Mutating a minibinder against a UspA domain-containing protein

This site posed a problem of mixed chemistry: a binder had to cover exposed leucine and isoleucine side chains while accommodating the acidic and basic groups scattered around them. The target was a UspA domain-containing protein from unclassified Nitrospirota, and the starting design was a helical minibinder of 84 residues.

Target sequence: MFRTILVPTDFSSCSRKAYDKAAELAVRFDGKIILMTVVDQRILDSAGRLGLGTKRTVEAAALKETKRLFTRFVKALRDRGRIREEAIVFGAPDAEIAKKAREIRADLIVMGSHGKTGPIDYVLFGSTAEKIVRMTPCPVLTVPL

Starting design: SKVGLMIRAIRRYFKLKDYVEYQVRKYGIKDNKDILKQYIKELNAEYEKVAKQEPNNEEEKKRMQNFKDILKKEVEKTEKVIAQ

Folding the sequences together gives this model.
């Protein structure tokens, strides 16, 4: 039974399709969605090496940019009433997604998988999905493009 | 702000890099030559976005140049991979 569904997103069309599937399941099983994104620590590390500011100011800027993307992504989603939480965390995507799944006792993770199609302008979830399958405490549903 | 612009550019860089590395790992270099060429095109586009910005001071100029150098090095590295 899928009552607590974790949906990681990188705001790509691939992750949008994953969300759509999760929303379908949440409606059918009267479940809730925890929508999350991970601010990759490599972004913060690179900004620090480039001297863009203090750790605090770089984190604040990254958070502000991520919130903007998150808000835009959510505005286009169906069944938004099923979203119980929208989370932004910092770290390694695979590790933070697995950690969040344990913390919320997720019944299912729904995420996009990478296909061989599409222009490079689309950033796909493929490598993270492969890692998550090996690390996660619960079933993972991968949704193709 | 220009810090925000640079964060956005760094984020896009890592997403592009991860996508290309995944494609090459999964399907091999010979099946990904066009993707590598598109990667170079995208890196050059990010370079141009930063290059159009006018730095406000010497510190900002240095930060912008360091980022441009990272992109240029990645383009050169990718060109060598294509040439193999």
């Amino acid at each position: 039974m899928f009552r607590t569904i974790l949906v990681p997103t990188d705001f790509s069309s691939c992750s949008r399709k994953a969300y759509d599937k999760a929303a379908e399941l949440a409606v059918r099983f009267d479940g809730k969605i925890i929508l999350m994104t991970v601010v990759d620590q490599r972004i913060l590390d690179s900004a620090g090496r480039l001297g863009l500011g203090t750790k605090r100011t770089v984190e604040a800027a990254a958070l502000k940019e991520t919130k903007r993307l998150f808000t835009r992504f959510v505005k286009a989603l169906r069944d938004r009433g099923r979203i119980r939480e929208e989370a932004i965390v910092f770290g390694a995507p695979d590790a933070e997604i697995a950690k969040k799944a344990r913390e919320i006792r997720a019944d299912l993770i729904v995420m996009g998988s990478h296909g061989k199609t599409g222009p490079i302008d689309y950033v796909l979830f493929g490598s993270t999905a492969e890692k998550i399958v090996r690390m996660t405490p619960c079933p993972v549903l991968t949704v193709p493009l | 702000s220009k810090v925000g612009l640079m964060i956005r550019a760094i984020r896009r860089y890592f997403k592009l890099k991860d996508y290309v590395e995944y494609q090459v790992r999964k399907y091999g270099i010979k099946d990904n030559k066009d993707i590598l060429k598109q990667y170079i095109k995208e890196l050059n586009a990010e370079y141009e976005k930063v290059a159009k910005q006018e730095p406000n001071n010497e510190e900002e100029k240095k930060r912008m140049q360091n980022f441009k150098d990272i992109l240029k090095k990645e383009v050169e590295k990718t060109e060598k991979v294509i040439a193999q």

All structures and binding effects were computed rather than measured, and could be mistaken.

In the starting model, binder helix 1 ran from the nonpolar patch around target I43, L50 and L52, past I120, to E130. Helix 2 lay near target I120 and D121, and helix 3 met target L50, G51 and L52. A script chose the mutations, applying each trial to the best design so far.

1. The first trial combined V to S at position 3, I to V at position 7, D to E at position 18 and I to V at position 35, and was predicted to hurt binding. The pose shifted. Binder V7 still lay against target A61 and A62, but E18 lacked the salt bridge D18 had made with target R42, and V35 only grazed target I120. Binder I10 also moved off target I43 and A47. No single mutation could be blamed.

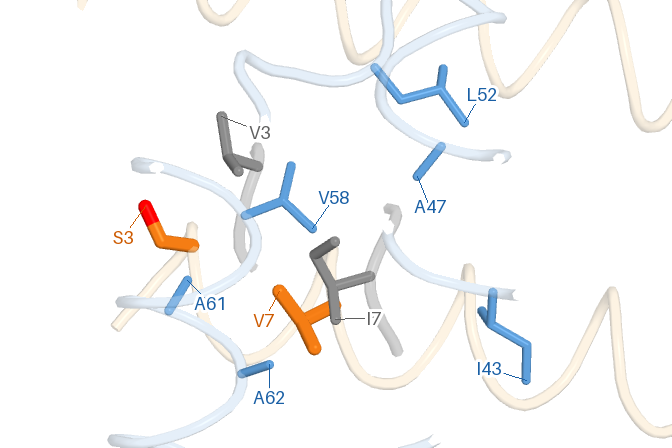
Binder I to V at position 7 and V to S at position 3 near target L52, A61 and A62, with old side chains gray, new ones orange and target residues blue. Each close-up shows one of several predicted models, with close polar atoms joined by dashes; some don't hold up in repeat predictions, and the text doesn't count them.

2. When Y to R at position 22 was introduced, the predicted complex was far weaker. On helix 1, Y22 had rested on target G126, S127 and E130 and hydrogen-bonded to E130. The variant could not be placed reliably, suggesting that a complementary charge was no substitute for the ring.

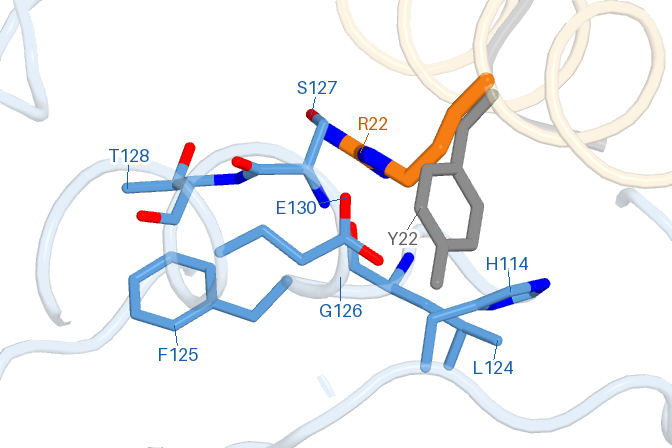
Binder Y to R at position 22, laid onto the earlier pose, near target G126, S127 and E130.

3. Carrying R to H at position 11, Y to F at position 22, Y to E at position 27 and N to L at position 66, the binder was predicted to bind worse than the best design so far. Binder H11 and L66 preserved packing on target I43 and L50, respectively. Binder F22, lacking a hydroxyl, lost the hydrogen bond to target E130 and also left G126, while binder E27 gave up target K116. Either change could have mattered.

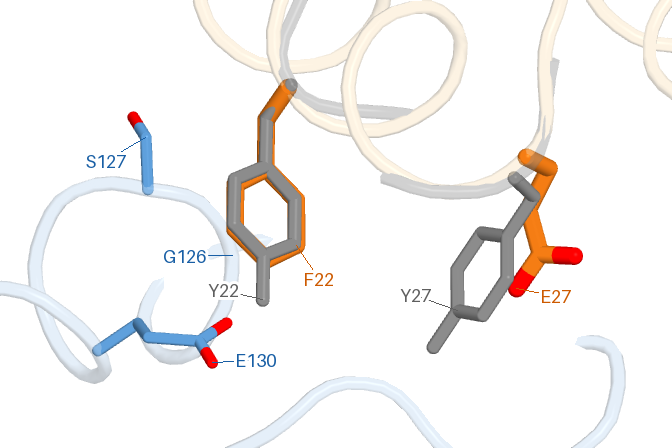
Binder Y to F at position 22 and Y to E at position 27, with the old binder laid onto the new pose and target G126, S127 and E130 drawn.

4. A quick pass on R to H at position 12 came out neutral for predicted binding. This helix 1 position lost its salt bridge to target D121, and binder K15 lost its own to target D10. Neither pairing seemed essential, perhaps because water competes well for such charges. The mutation was not kept.

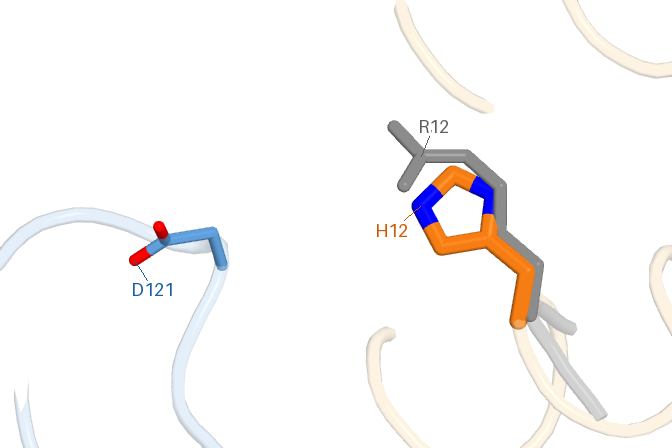
Binder R to H at position 12 beside target D121.

5. When F to W at position 14, D to L at position 18, R to K at position 63 and F to L at position 67 were introduced, the modelled complex was much weaker. Binder F14 had covered target R42, I43 and S46, with D18 pairing with that arginine, while binder R63 and F67 held target L50. No trustworthy pose emerged to show which disruption counted most.

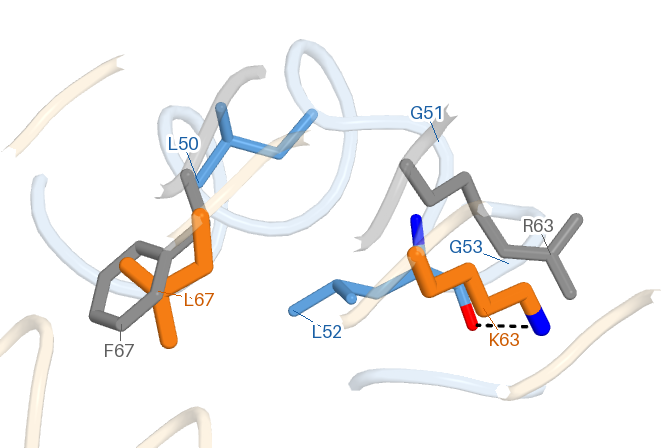
Binder R to K at position 63 and F to L at position 67 near target L50, G51 and L52.

6. With N to I at position 66, the binder was expected to bind like the best design so far. Both side chains reached from helix 3 to target L50, and binder K15 gained a hydrogen bond to the backbone of target D10. The extra hydrophobicity brought no evident benefit, and N66 stayed.

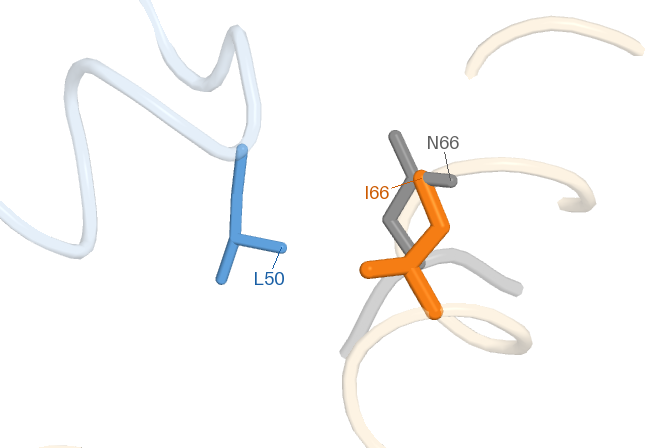
Binder N to I at position 66 beside target L50.

7. In the prediction, R to Y at position 25 seemed binding-neutral. The helix 1 arginine had formed a salt bridge with target E130, whereas tyrosine found no lasting partner. Binder Y22 and K26 also engaged that glutamate, which may have made the bridge dispensable. The arginine remained.

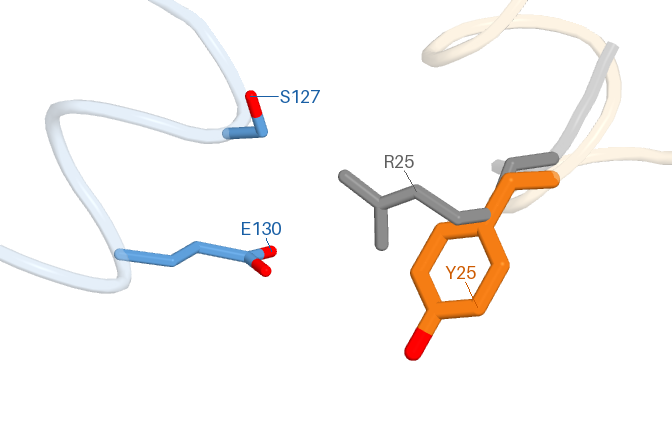
Binder R to Y at position 25 near target S127 and E130.

8. Once E to V at position 42 was introduced, the computed complex was weaker. Binder E42, on helix 2, had sat close to the like-charged target D121, so removing it might have relieved repulsion. Valine made no persistent contact, and binder R63 slipped off target L50. The local contacts did not explain the decline.

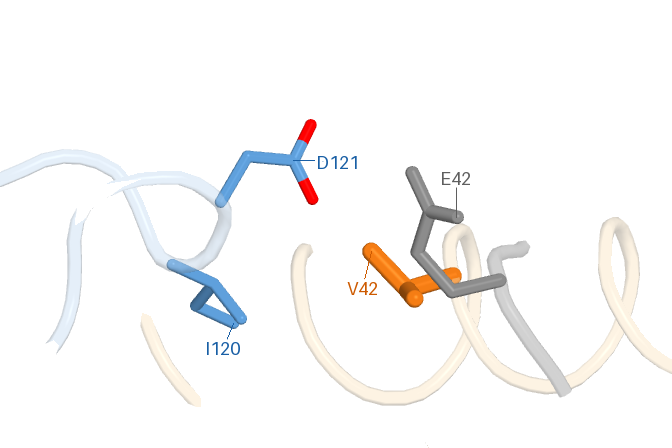
Binder E to V at position 42 near target I120 and D121.

9. Carrying Q to H at position 23, the binder was predicted to bind better than the best design so far. On helix 1, glutamine had only brushed target H114, G115 and K116, whereas histidine settled against H114. A compact, polar ring plausibly suited this loop better than a flexible amide. H23 was carried forward.

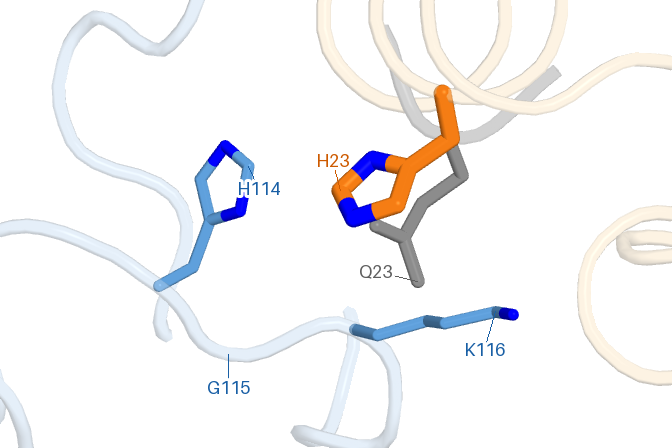
Binder Q to H at position 23 near target H114, G115 and K116.

10. A pass on F to Y at position 14 left predicted binding about the same. In the middle of helix 1, phenylalanine had leaned on target R42 and I43. Tyrosine kept the former and exchanged the latter for a hydrogen bond to target S46, apparently an even trade. The design retained F14.

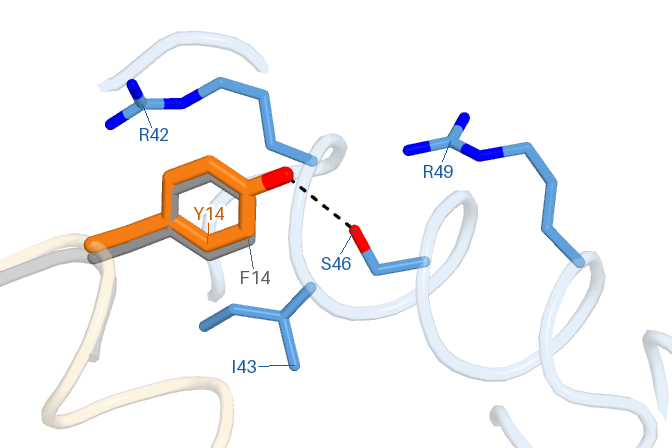
Binder F to Y at position 14 near target R42, I43 and S46.

11. When F to Y at position 14, Y to K at position 22, R to Q at position 63 and I to L at position 70 were introduced, the predicted complex was weaker. Binder Y14 again bonded to target S46, while binder Q63 and L70 lost touch with target L50. Binder K22 formed a salt bridge with target E130 but packed only against S127. Elsewhere, binder R11, Y19 and R25 lost polar contacts. Removal of the ring at position 22 was a plausible cause, given trial 2, but was not isolated here.

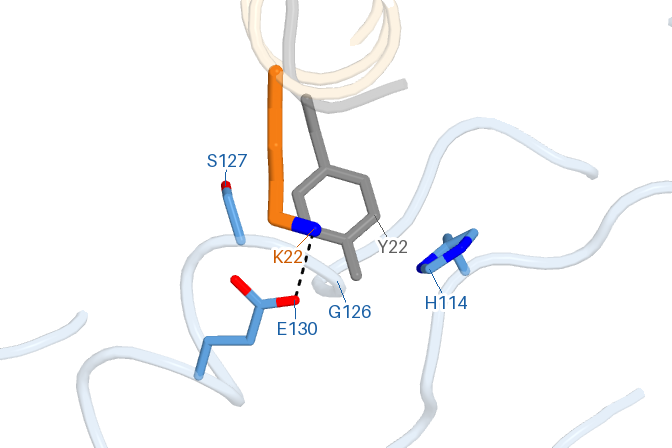
Binder Y to K at position 22 near target G126, S127 and E130.

12. Bearing F to N at position 14, D to R at position 18, K to H at position 26 and R to T at position 63, the binder was computed to bind far worse than the best design so far. Its placement was too uncertain to read contacts. By inference, losing the aromatic ring and turning a positive charge toward target R42 were unfavorable, although shorter partners for target E130 and L50 could also have contributed.

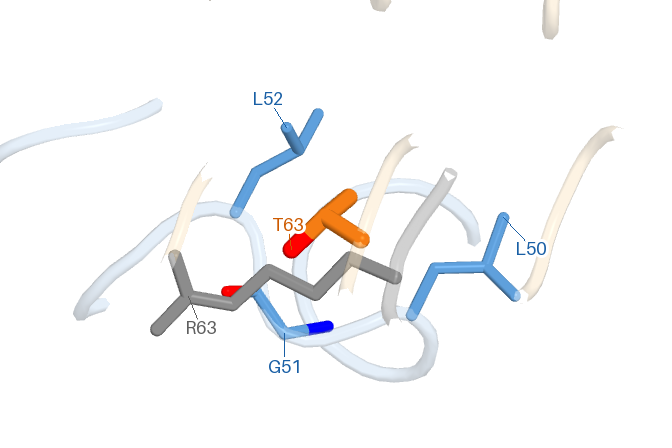
Binder R to T at position 63 near target L50, G51 and L52.

13. In the model, L to G at position 16 seemed to hurt binding. Leucine had made a nonpolar contact with target I120. Glycine offered none, and the binder took a different pose. Because glycine favors helices poorly, it may also have loosened helix 1.

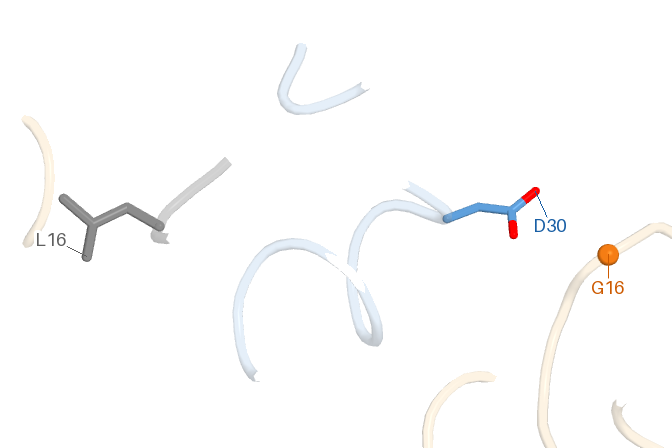
Binder L to G at position 16, with the old binder laid onto the new pose and target D30 drawn.

14. When H to F at position 23 was introduced, the modelled complex was weaker. Phenylalanine lay against target K116 instead of H114, and binder Y22 stopped packing against target E130. Aromaticity alone appeared insufficient, and histidine's smaller size or polar nitrogens probably mattered.

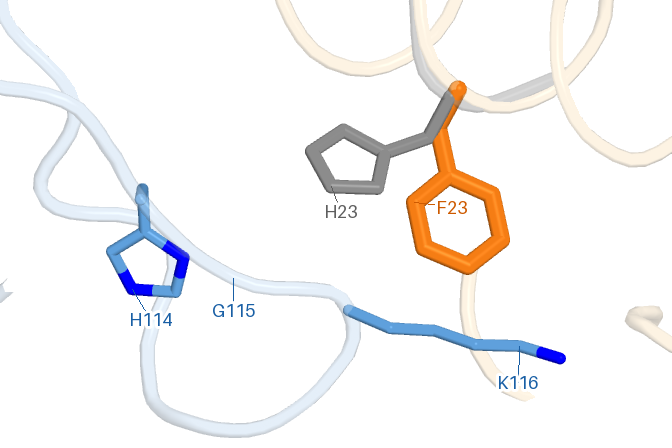
Binder H to F at position 23 near target H114, G115 and K116.

15. Carrying R to M at position 63, the binder matched the best design so far in predicted binding. Methionine kept helix 3 against target L50 and L52 but lost contact with G51, including the hydrogen bond to its backbone. This suggested that covering the leucines mattered more than the charge. The mutation was not adopted.

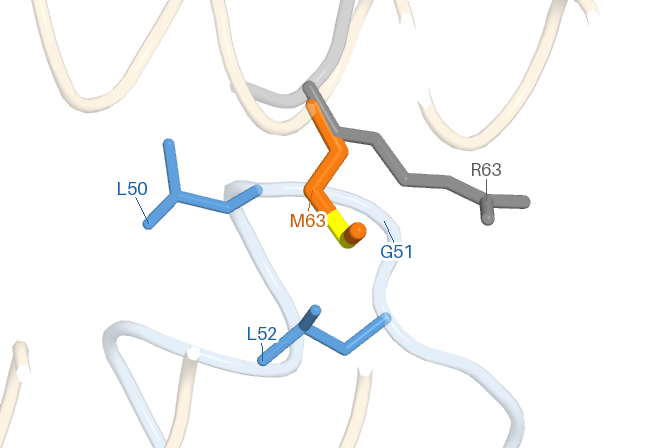
Binder R to M at position 63 near target L50, G51 and L52.

16. A quick pass on I to V at position 10 lowered predicted binding. Isoleucine had reached from helix 1 to target I43 and A47, whereas valine met L50 and L52 instead. Binder R25 also lost its salt bridge to target E130. The extra carbon of isoleucine seemed necessary to fill this part of the patch.

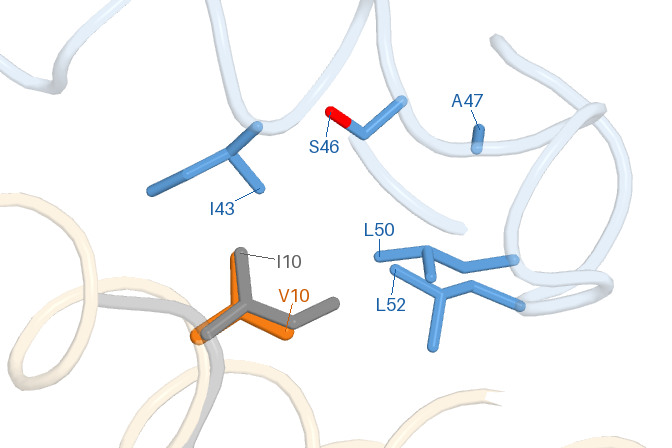
Binder I to V at position 10 among target I43, A47, L50 and L52.

17. When R to K at position 8, R to I at position 11, K to I at position 15 and H to F at position 23 were introduced, the predicted complex was far weaker. Binder R8 and K15 had formed salt bridges with target E65 and D10, and binder R11 had touched target I43 and hydrogen-bonded to T66. No dependable pose remained. F23 had already been unfavorable alone, and the larger drop suggested an added cost from changing the basic residues.

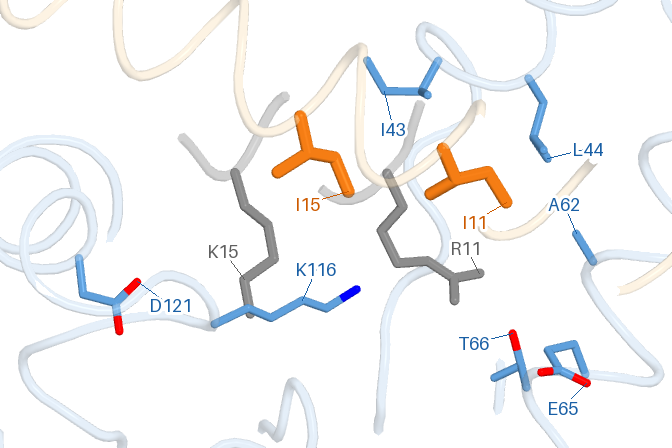
Binder R to I at position 11 and K to I at position 15 near target I43, T66 and D121.

18. With L to F at position 5, F to Y at position 14, E to Q at position 59 and N to R at position 66, the binder was predicted to bind better than the best design so far. Where binder N66 had by now only skimmed target L50, R66 packed against it and hydrogen-bonded to its backbone. Binder Y14 bonded to target S46, while positions 5 and 59 had no stable target contact before or after. Since Y14 alone had been neutral, R66 was a plausible but unproven contributor. All four mutations were carried forward.

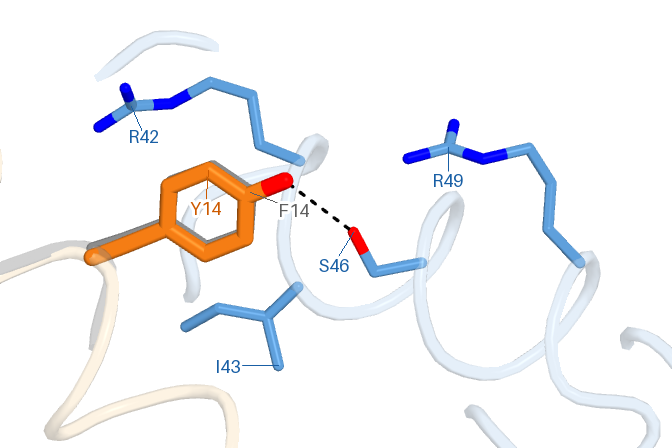
Binder F to Y at position 14 near target R42, I43 and S46.

19. In the prediction, R to Y at position 63 seemed to help binding. Arginine had contacted target G51 and L52 in this design. Tyrosine gave up the hydrogen bond to G51 but spanned L50, G51 and L52, probably because a broad ring suited that surface. Binder Q59 now bonded to the target G51 backbone, and binder I7 and Y14 gained packing on target L52 and S46. Binder I10 left target S46, and binder H23 lost a hydrogen bond to target G115. Y63 was kept.

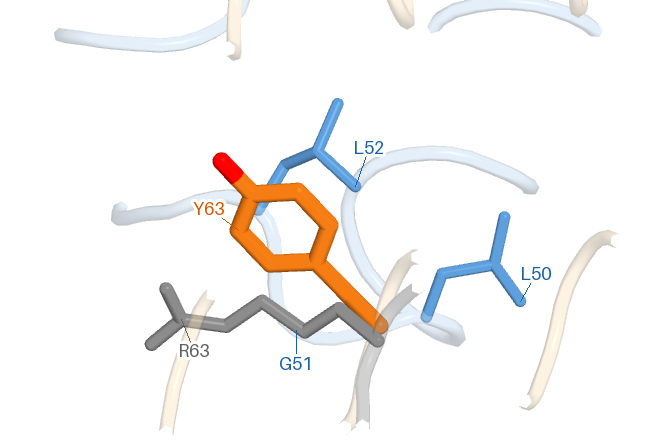
Binder R to Y at position 63 near target L50, G51 and L52.

The design from trial 19 was the best overall, with a confidently modelled interface and far better predicted binding than the start. It carried F5, Y14, H23, Q59, Y63 and R66.

Final design: SKVGFMIRAIRRYYKLKDYVEYHVRKYGIKDNKDILKQYIKELNAEYEKVAKQEPNNEQEKKYMQRFKDILKKEVEKTEKVIAQ

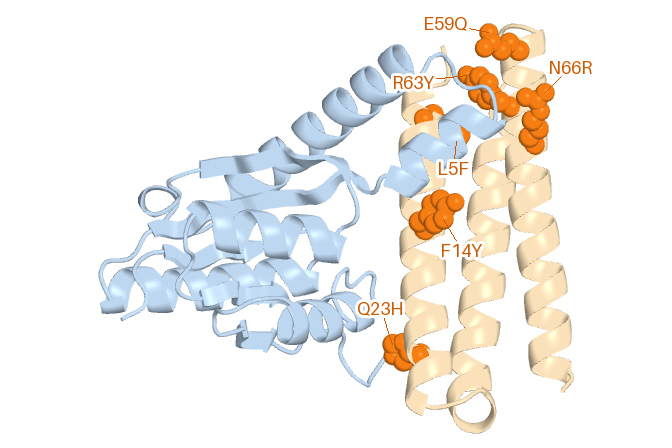
The whole final complex, with the target pale blue, the binder pale orange and side chains that differ from the start as orange spheres.

The predictions favored a binder that covered the target's nonpolar surfaces and placed hydrogen bonds at their edges. On helix 1, that meant isoleucine at position 10 against target I43 and A47, phenylalanine or tyrosine at 14 against target R42, leucine at 16 against target I120, and tyrosine at 22 across target G126, S127 and E130. Histidine was preferred at 23, although its packing on target H114 did not persist in the final model. On helix 3, they favored tyrosine at 63 over target L50 to L52, accompanied by Q59, R66 and F67. Support for those companions, and for binder R8, R11, K15 and D18, came only from contacts and combined mutations.

Positive charge could be removed singly at binder positions 12, 25 and 63 without evident cost. The predictions argued against shrinking binder I10 or L16, replacing Y22 with a basic residue, putting phenylalanine at 23, or exchanging binder E42 for valine merely because it sat near a like charge.